Client: The target is an ArnR1-like winged helix-turn-helix domain-containing protein from a Thermoproteota archaeon.

Target sequence: MGMKQEEVKRIILPYSQNELLRKLMELIYENEEFAVLMLIEANEKYGGIKKLGRYASRSTLYRLIFREVVKTNGERRFHLTEKGREVIERNEYREFKRKFRELASMILSAEVPLPRNMSYPRYMIVLAGKGKL

Starting nanobody, numbered sequentially: QVQLVESGGGLVQPGGSLRLSCAASGFTFSEVFLNWYRQVPGQGLEWVTSITTSGDTYYADSVKGRFTVSRDNPKSTVSLQMNSLKPEDTGVYYCMALRVTDGPSKHWGQGTQVTVSS

Computed backbone of the complex, before any changes:
Amino acid sequence: MGMKQEEVKRIILPYSQNELLRKLMELIYENEEFAVLMLIEANEKYGGIKKLGRYASRSTLYRLIFREVVKTNGERRFHLTEKGREVIERNEYREFKRKFRELASMILSAEVPLPRNMSYPRYMIVLAGKGKL
Amino acid sequence: QVQLVESGGGLVQPGGSLRLSCAASGFTFSEVFLNWYRQVPGQGLEWVTSITTSGDTYYADSVKGRFTVSRDNPKSTVSLQMNSLKPEDTGVYYCMALRVTDGPSKHWGQGTQVTVSS
């Protein structure tokens, strides 16, 4: 689960001129926990992800840590717990990943300009274009 | 050989309708997203609509409610029903097949002209 619908509308308003980009941002911000988990999952083979706080809200990250879905190894690298691995097997998470990949593929193929002041969704789109998500 | 062939373009008055069709061959149709783009004279390509492998549809704001995209996998066709046409819808319409598995690839049709004018 993610931000409230009205808060999401305010955040994405400056970027709403491109329909595909707007829909991807809505997907990400309405599902921030899954978006964070997708980033962590993609980095498990590299020993976890560093500097996740630059890319996700601190409240979202702390909720995942509090619920024991995500852990840190003491070097500011973030990993899935056993409980986190159960979450990423759920149909809701798999559907989120499917929708993200569809929208990201359409955005990249349309060569949609990515505004410089979009951070979190921009990073995820860039990773998808490199085959890392 | 991969081929995409658009048809159904033409001249229509404002408020009229057209149905574009795109026939595909040379690849597994069910594995691709189908997309419509248009090129307005003197401007770049503009995304119009997409339909995914699962049948989810997406539309540009300027056409939502007026255009309907559909696909017929057994016939390997994607169609675009365009209603309530406006002069600003004038352009060359291209279909594009996007394969997202095993390295994304794009395949374009040759385009079909749509002209909306009095």

Consultant: All structures and outcomes here come from computation rather than experiment.

Client: Can you tell me whether swapping in Y59T and L98I improves the binder's predicted affinity?

Consultant: No, predicted affinity drops. The binder's L98, in CDR3, rests against target S109, while its Y59, in CDR2, only grazes target E19. The variant cannot be placed reliably, so either swap could be responsible.

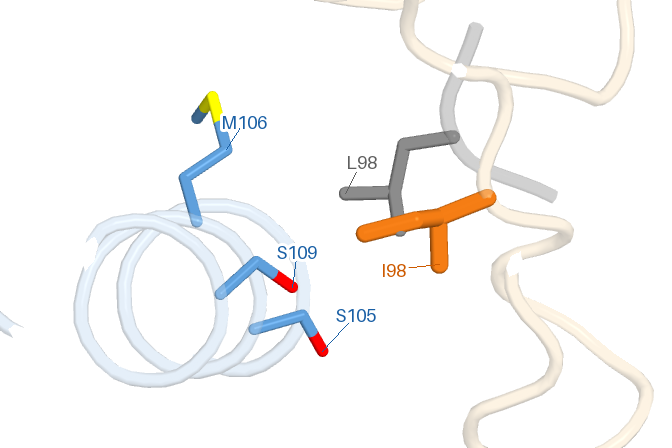
L98I near target S105, M106 and S109, with the old side chain gray, the new one orange and target residues blue. Each close-up shows one of several predicted models, with close polar atoms joined by dashes; the text goes by what most predictions agree on, which may be fewer bonds.

Client: Do Y59H and K106N leave predicted binding unchanged?

Consultant: Yes, essentially unchanged. The binder's H59 brushes target E19 and K23. In CDR3, K106 touches target S109 and hydrogen-bonds to its backbone, whereas N106 makes a backbone hydrogen bond with target Q5. That may be an even trade. The start remains the running best.

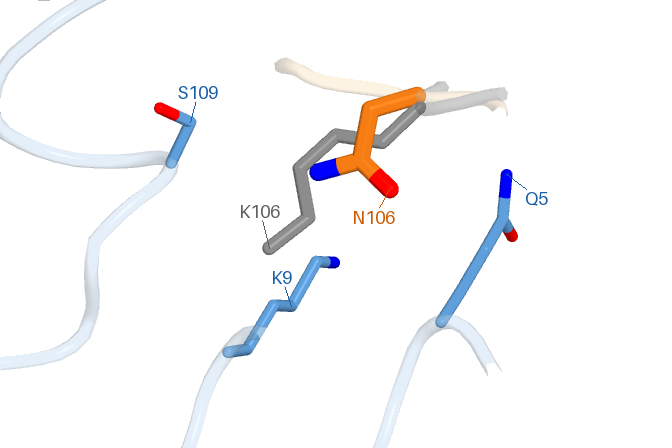
K106N with target Q5, K9 and S109, the old binder laid onto the new pose.

Client: Tell me plainly whether T53S with L98R helps or harms binding.

Consultant: It harms predicted binding, and no dependable pose emerges. The binder's T53, in CDR2, has no lasting contact to lose. That casts some suspicion on replacing its leucine beside target S109 with a long, charged arginine.

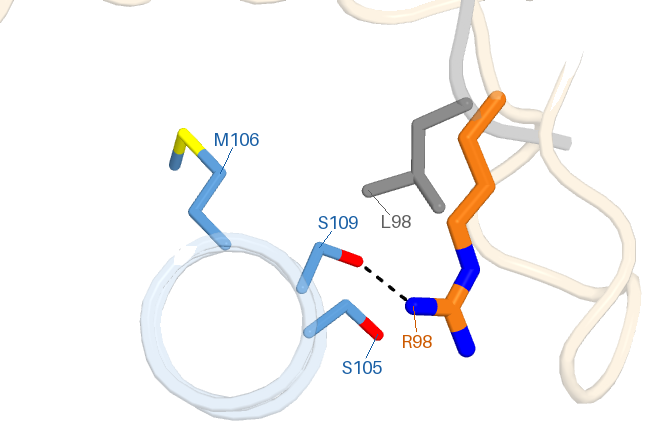
L98R near target S105, M106 and S109.

Client: Is the T52D, T53E design an improvement or a regression?

Consultant: A large predicted regression, with no settled pose. The binder's T52 lies against target E102, so two new carboxylates here would probably be repelled by that glutamate.

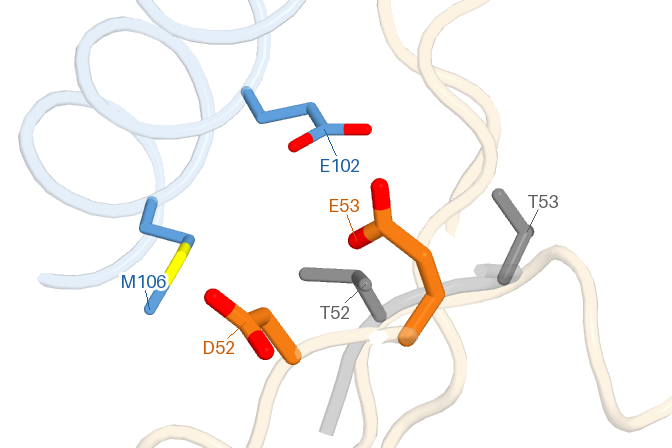
T52D and T53E near target E102 and M106.

Client: Claim: the F33Y, L98S design binds better than the running best. Agree or disagree?

Consultant: Agree, it is predicted to bind better and becomes the running best. In CDR1, F33 contacts target E102 and M106. Y33 keeps M106 and uses its added hydroxyl to hydrogen-bond with target S105, which the binder's S98 only skims.

The pose also shifts. Framework Y37 gains hydrogen bonds to the backbone of target S109 and A110, and framework W47 leaves target E19 and meets A110. The binder's D56 loses a salt bridge with target R98 but escapes the like charge of E102. Neither swap can take sole credit.

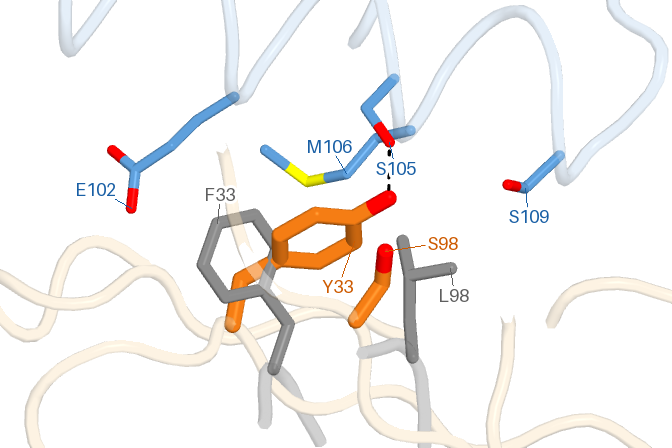
F33Y and L98S with target E102, S105, M106 and S109.

Client: Does the S50D, S98G design gain or lose affinity?

Consultant: It loses a great deal of predicted affinity and has no trustworthy pose. The binder's S50, in CDR2, sits against target M106, and burying a charge beside methionine is probably costly. Glycine might also loosen CDR3.

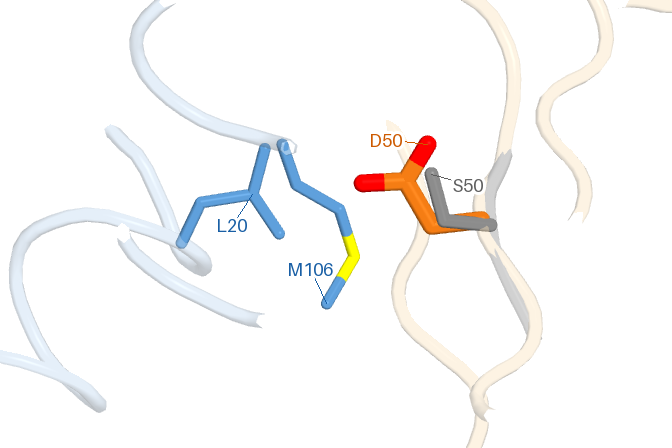
S50D near target L20 and M106, the variant laid onto the earlier pose.

Client: Could you say whether Y33R improves affinity?

Consultant: No, predicted affinity falls sharply, and the binder's placement becomes uncertain. This lone swap removes the ring that lies against target S105 and M106. Although target E102 is nearby, the site seems to suit a nonpolar surface better than a positive charge.

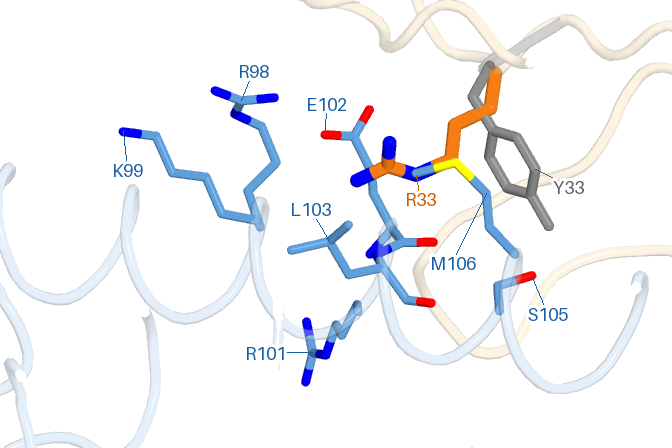
Y33R amid target residues including E102, S105 and M106, the variant laid onto the earlier pose.

Client: Do Y33T and T57Y leave binding unchanged?

Consultant: No, modelled binding goes far down. The binder's T33 still reaches target M106 but loses tyrosine's hold on S105. In CDR2, T57 grazes target E19, while Y57 finds no stable partner. The pose moves, and the binder's T53 loses a backbone hydrogen bond with target E102. Threonine may be too small for position 33, though the second swap clouds that reading.

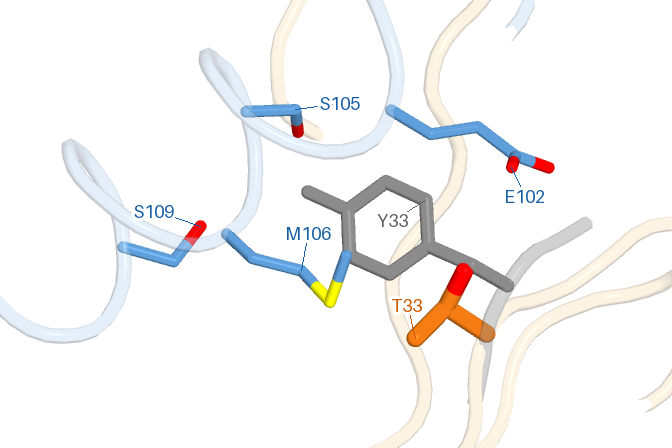
Y33T with target E102, S105, M106 and S109.

Client: Does Y33S with Y58K help or harm?

Consultant: It harms predicted binding badly, leaving no credible pose. The binder's Y58, in CDR2, spans target E19, L20, K23, L103 and M106. Lysine lacks that broad ring and brings a positive charge toward K23, while serine strips most of the side chain from binder position 33. Either could be damaging.

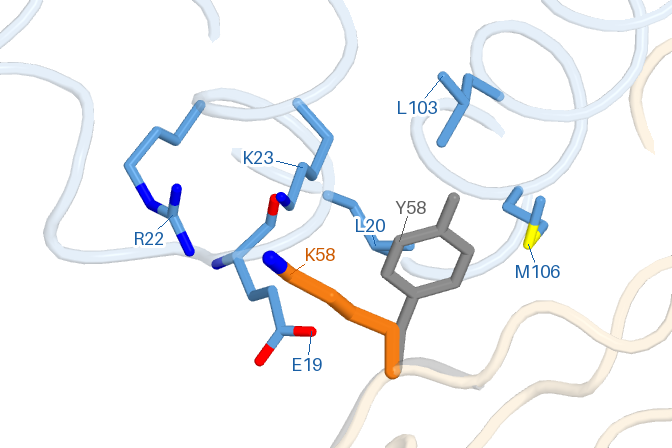
Y58K near target E19, L20, R22, K23, L103 and M106, the variant laid onto the earlier pose.

Client: Is Y58H with V100A an improvement or a regression?

Consultant: A severe regression in the predictions, with the pose unresolved. Histidine is smaller and more polar than tyrosine, probably a poorer cover for target L20, L103 and M106. Alanine also trims the CDR3 valine that leans on target R101 and E102.

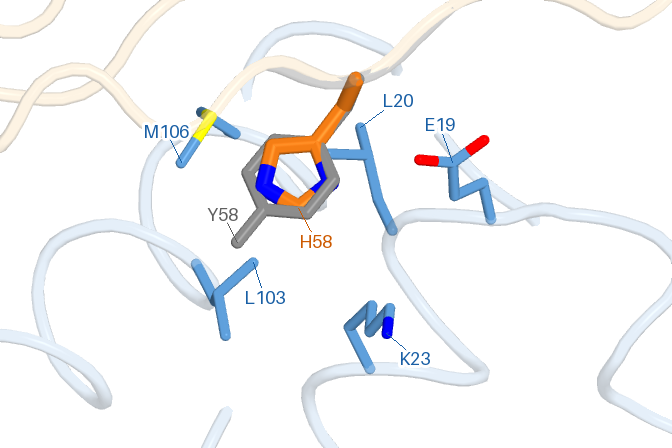
Y58H near target E19, L20, K23, L103 and M106, the variant laid onto the earlier pose.

Client: Claim: T53D with Y58R makes a better binder. Agree or disagree?

Consultant: Disagree; it is predicted to bind far worse and cannot be positioned with confidence. In the running best, the binder's T53 hydrogen-bonds to target R98 and E102, and aspartate could repel the latter. Arginine at binder position 58 would put a charge on the largely nonpolar patch that tyrosine covers.

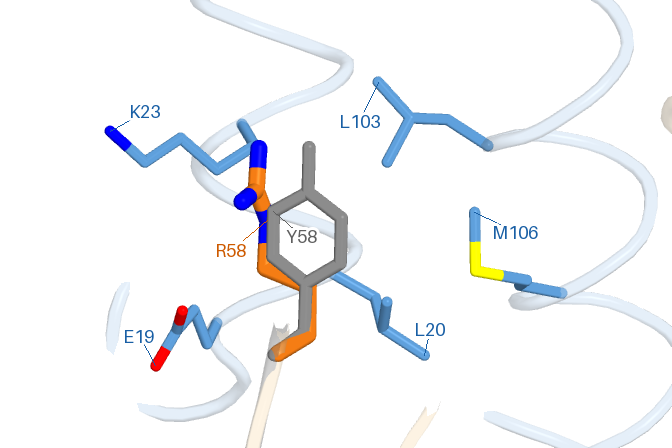
Y58R near target E19, L20, K23, L103 and M106, the variant laid onto the earlier pose.

Client: Does the Y33I design gain or lose affinity?

Consultant: It gains predicted affinity and becomes the running best. The binder's I33 nestles against target E102 and M106, giving up tyrosine's hydrogen bond to S105. The gain comes even though the binder's T53 loses its backbone bond with E102 and its D56 again nears that acid. I infer that a snug nonpolar fit matters more here than the hydroxyl.

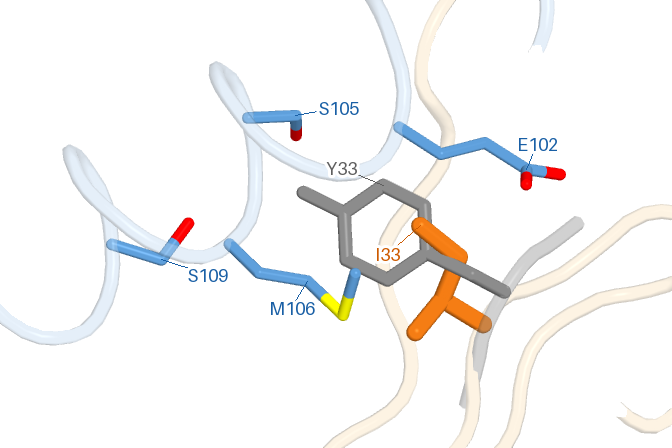
Y33I with target E102, S105, M106 and S109.

Client: Can you tell me whether S98L and P104I improve affinity?

Consultant: Yes, predicted affinity improves, and both swaps carry forward. Neither S98 nor P104 in the binder's CDR3 holds a consistent contact. L98 now presses against target S105 and M106, and I104 reaches target S105, L108 and G129.

Elsewhere, the binder's S54 loses a hydrogen bond to target R98, and its V100 and D56 no longer sit close to target E102. The added nonpolar contact plausibly drives the gain, but the two swaps' shares cannot be separated.

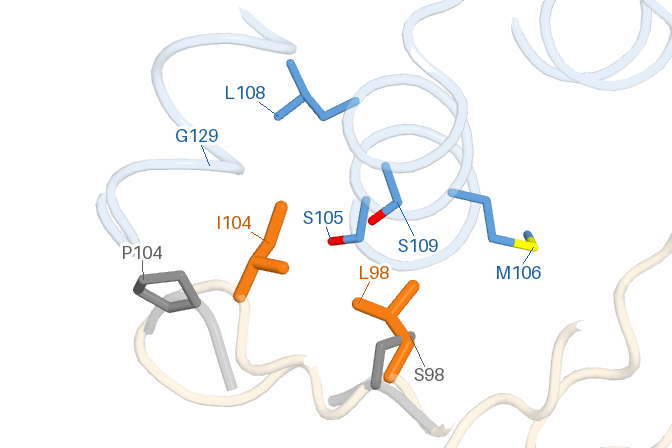
P104I and S98L with target S105, M106, L108, S109 and G129, the old binder laid onto the new pose.

Client: Do T57K and I104W leave binding unchanged?

Consultant: No, computed binding goes down. The binder's K57 merely skims target E19, as threonine does. W104 keeps isoleucine's partners and adds target A128, but the binder's V100 loses touch with target S105. Tryptophan's bulk may disturb the loop, though the contacts don't settle the cause.

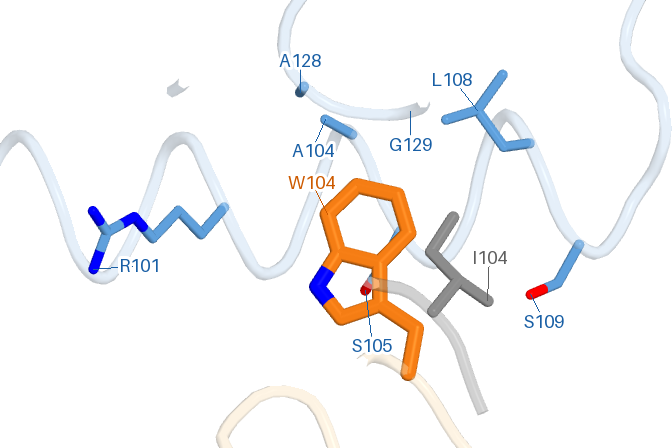
I104W with target residues including S105, L108, A128 and G129.

Client: Plainly, does T53H with Y58D help or harm?

Consultant: It greatly harms predicted binding, and no reliable pose remains. Histidine replaces the binder threonine that hydrogen-bonds to target E102. Aspartate removes the ring over target L20, L103 and M106 and sets a negative charge near E19, which probably hurts too.

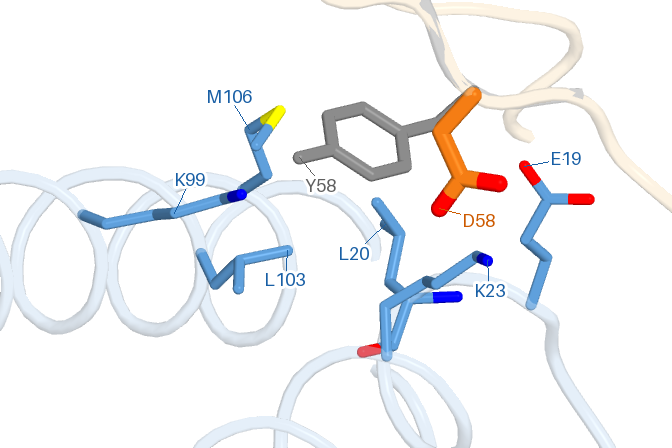
Y58D near target E19, L20, K23, K99, L103 and M106, the variant laid onto the earlier pose.

Client: Which design is best overall?

Consultant: The one carrying F33I and P104I, with position 98 back to its original leucine. It is predicted to bind far better than the start, and its modelled interface is confident.

Final sequence: QVQLVESGGGLVQPGGSLRLSCAASGFTFSEVILNWYRQVPGQGLEWVTSITTSGDTYYADSVKGRFTVSRDNPKSTVSLQMNSLKPEDTGVYYCMALRVTDGISKHWGQGTQVTVSS

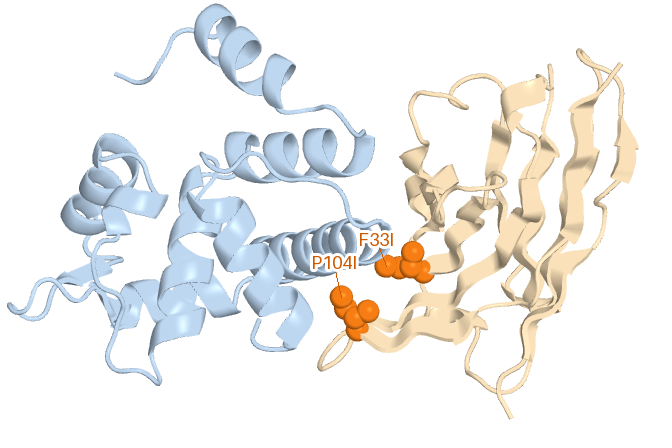
The final complex, target pale blue and binder pale orange, with side chains that differ from the start as orange spheres.

Client: What does this target want from a binder?

Consultant: The predictions favor nonpolar cover around target M106. On the binder, that means isoleucine at 33, leucine at 98 and tyrosine at 58, which also covers target L20 and L103. Isoleucine at binder position 104 extends the contact to target L108 and G129. Every design replacing Y58 fares far worse, though each carries a second swap.

Around that core, the favored binder keeps small, uncharged S50, T52 and T53, the last hydrogen-bonding to target E102. Its framework contributes too: W47 meets target N18, L20 and A110, Y37 bonds to the backbone of target S109 and A110, and D61 and K64 form salt bridges with target R22 and E19, respectively.

The predictions most clearly disfavor arginine at binder position 33. From paired swaps, they also argue against small polar residues there, acids at 50, 52 or 53, charges at 58, and possibly tryptophan's bulk at 104.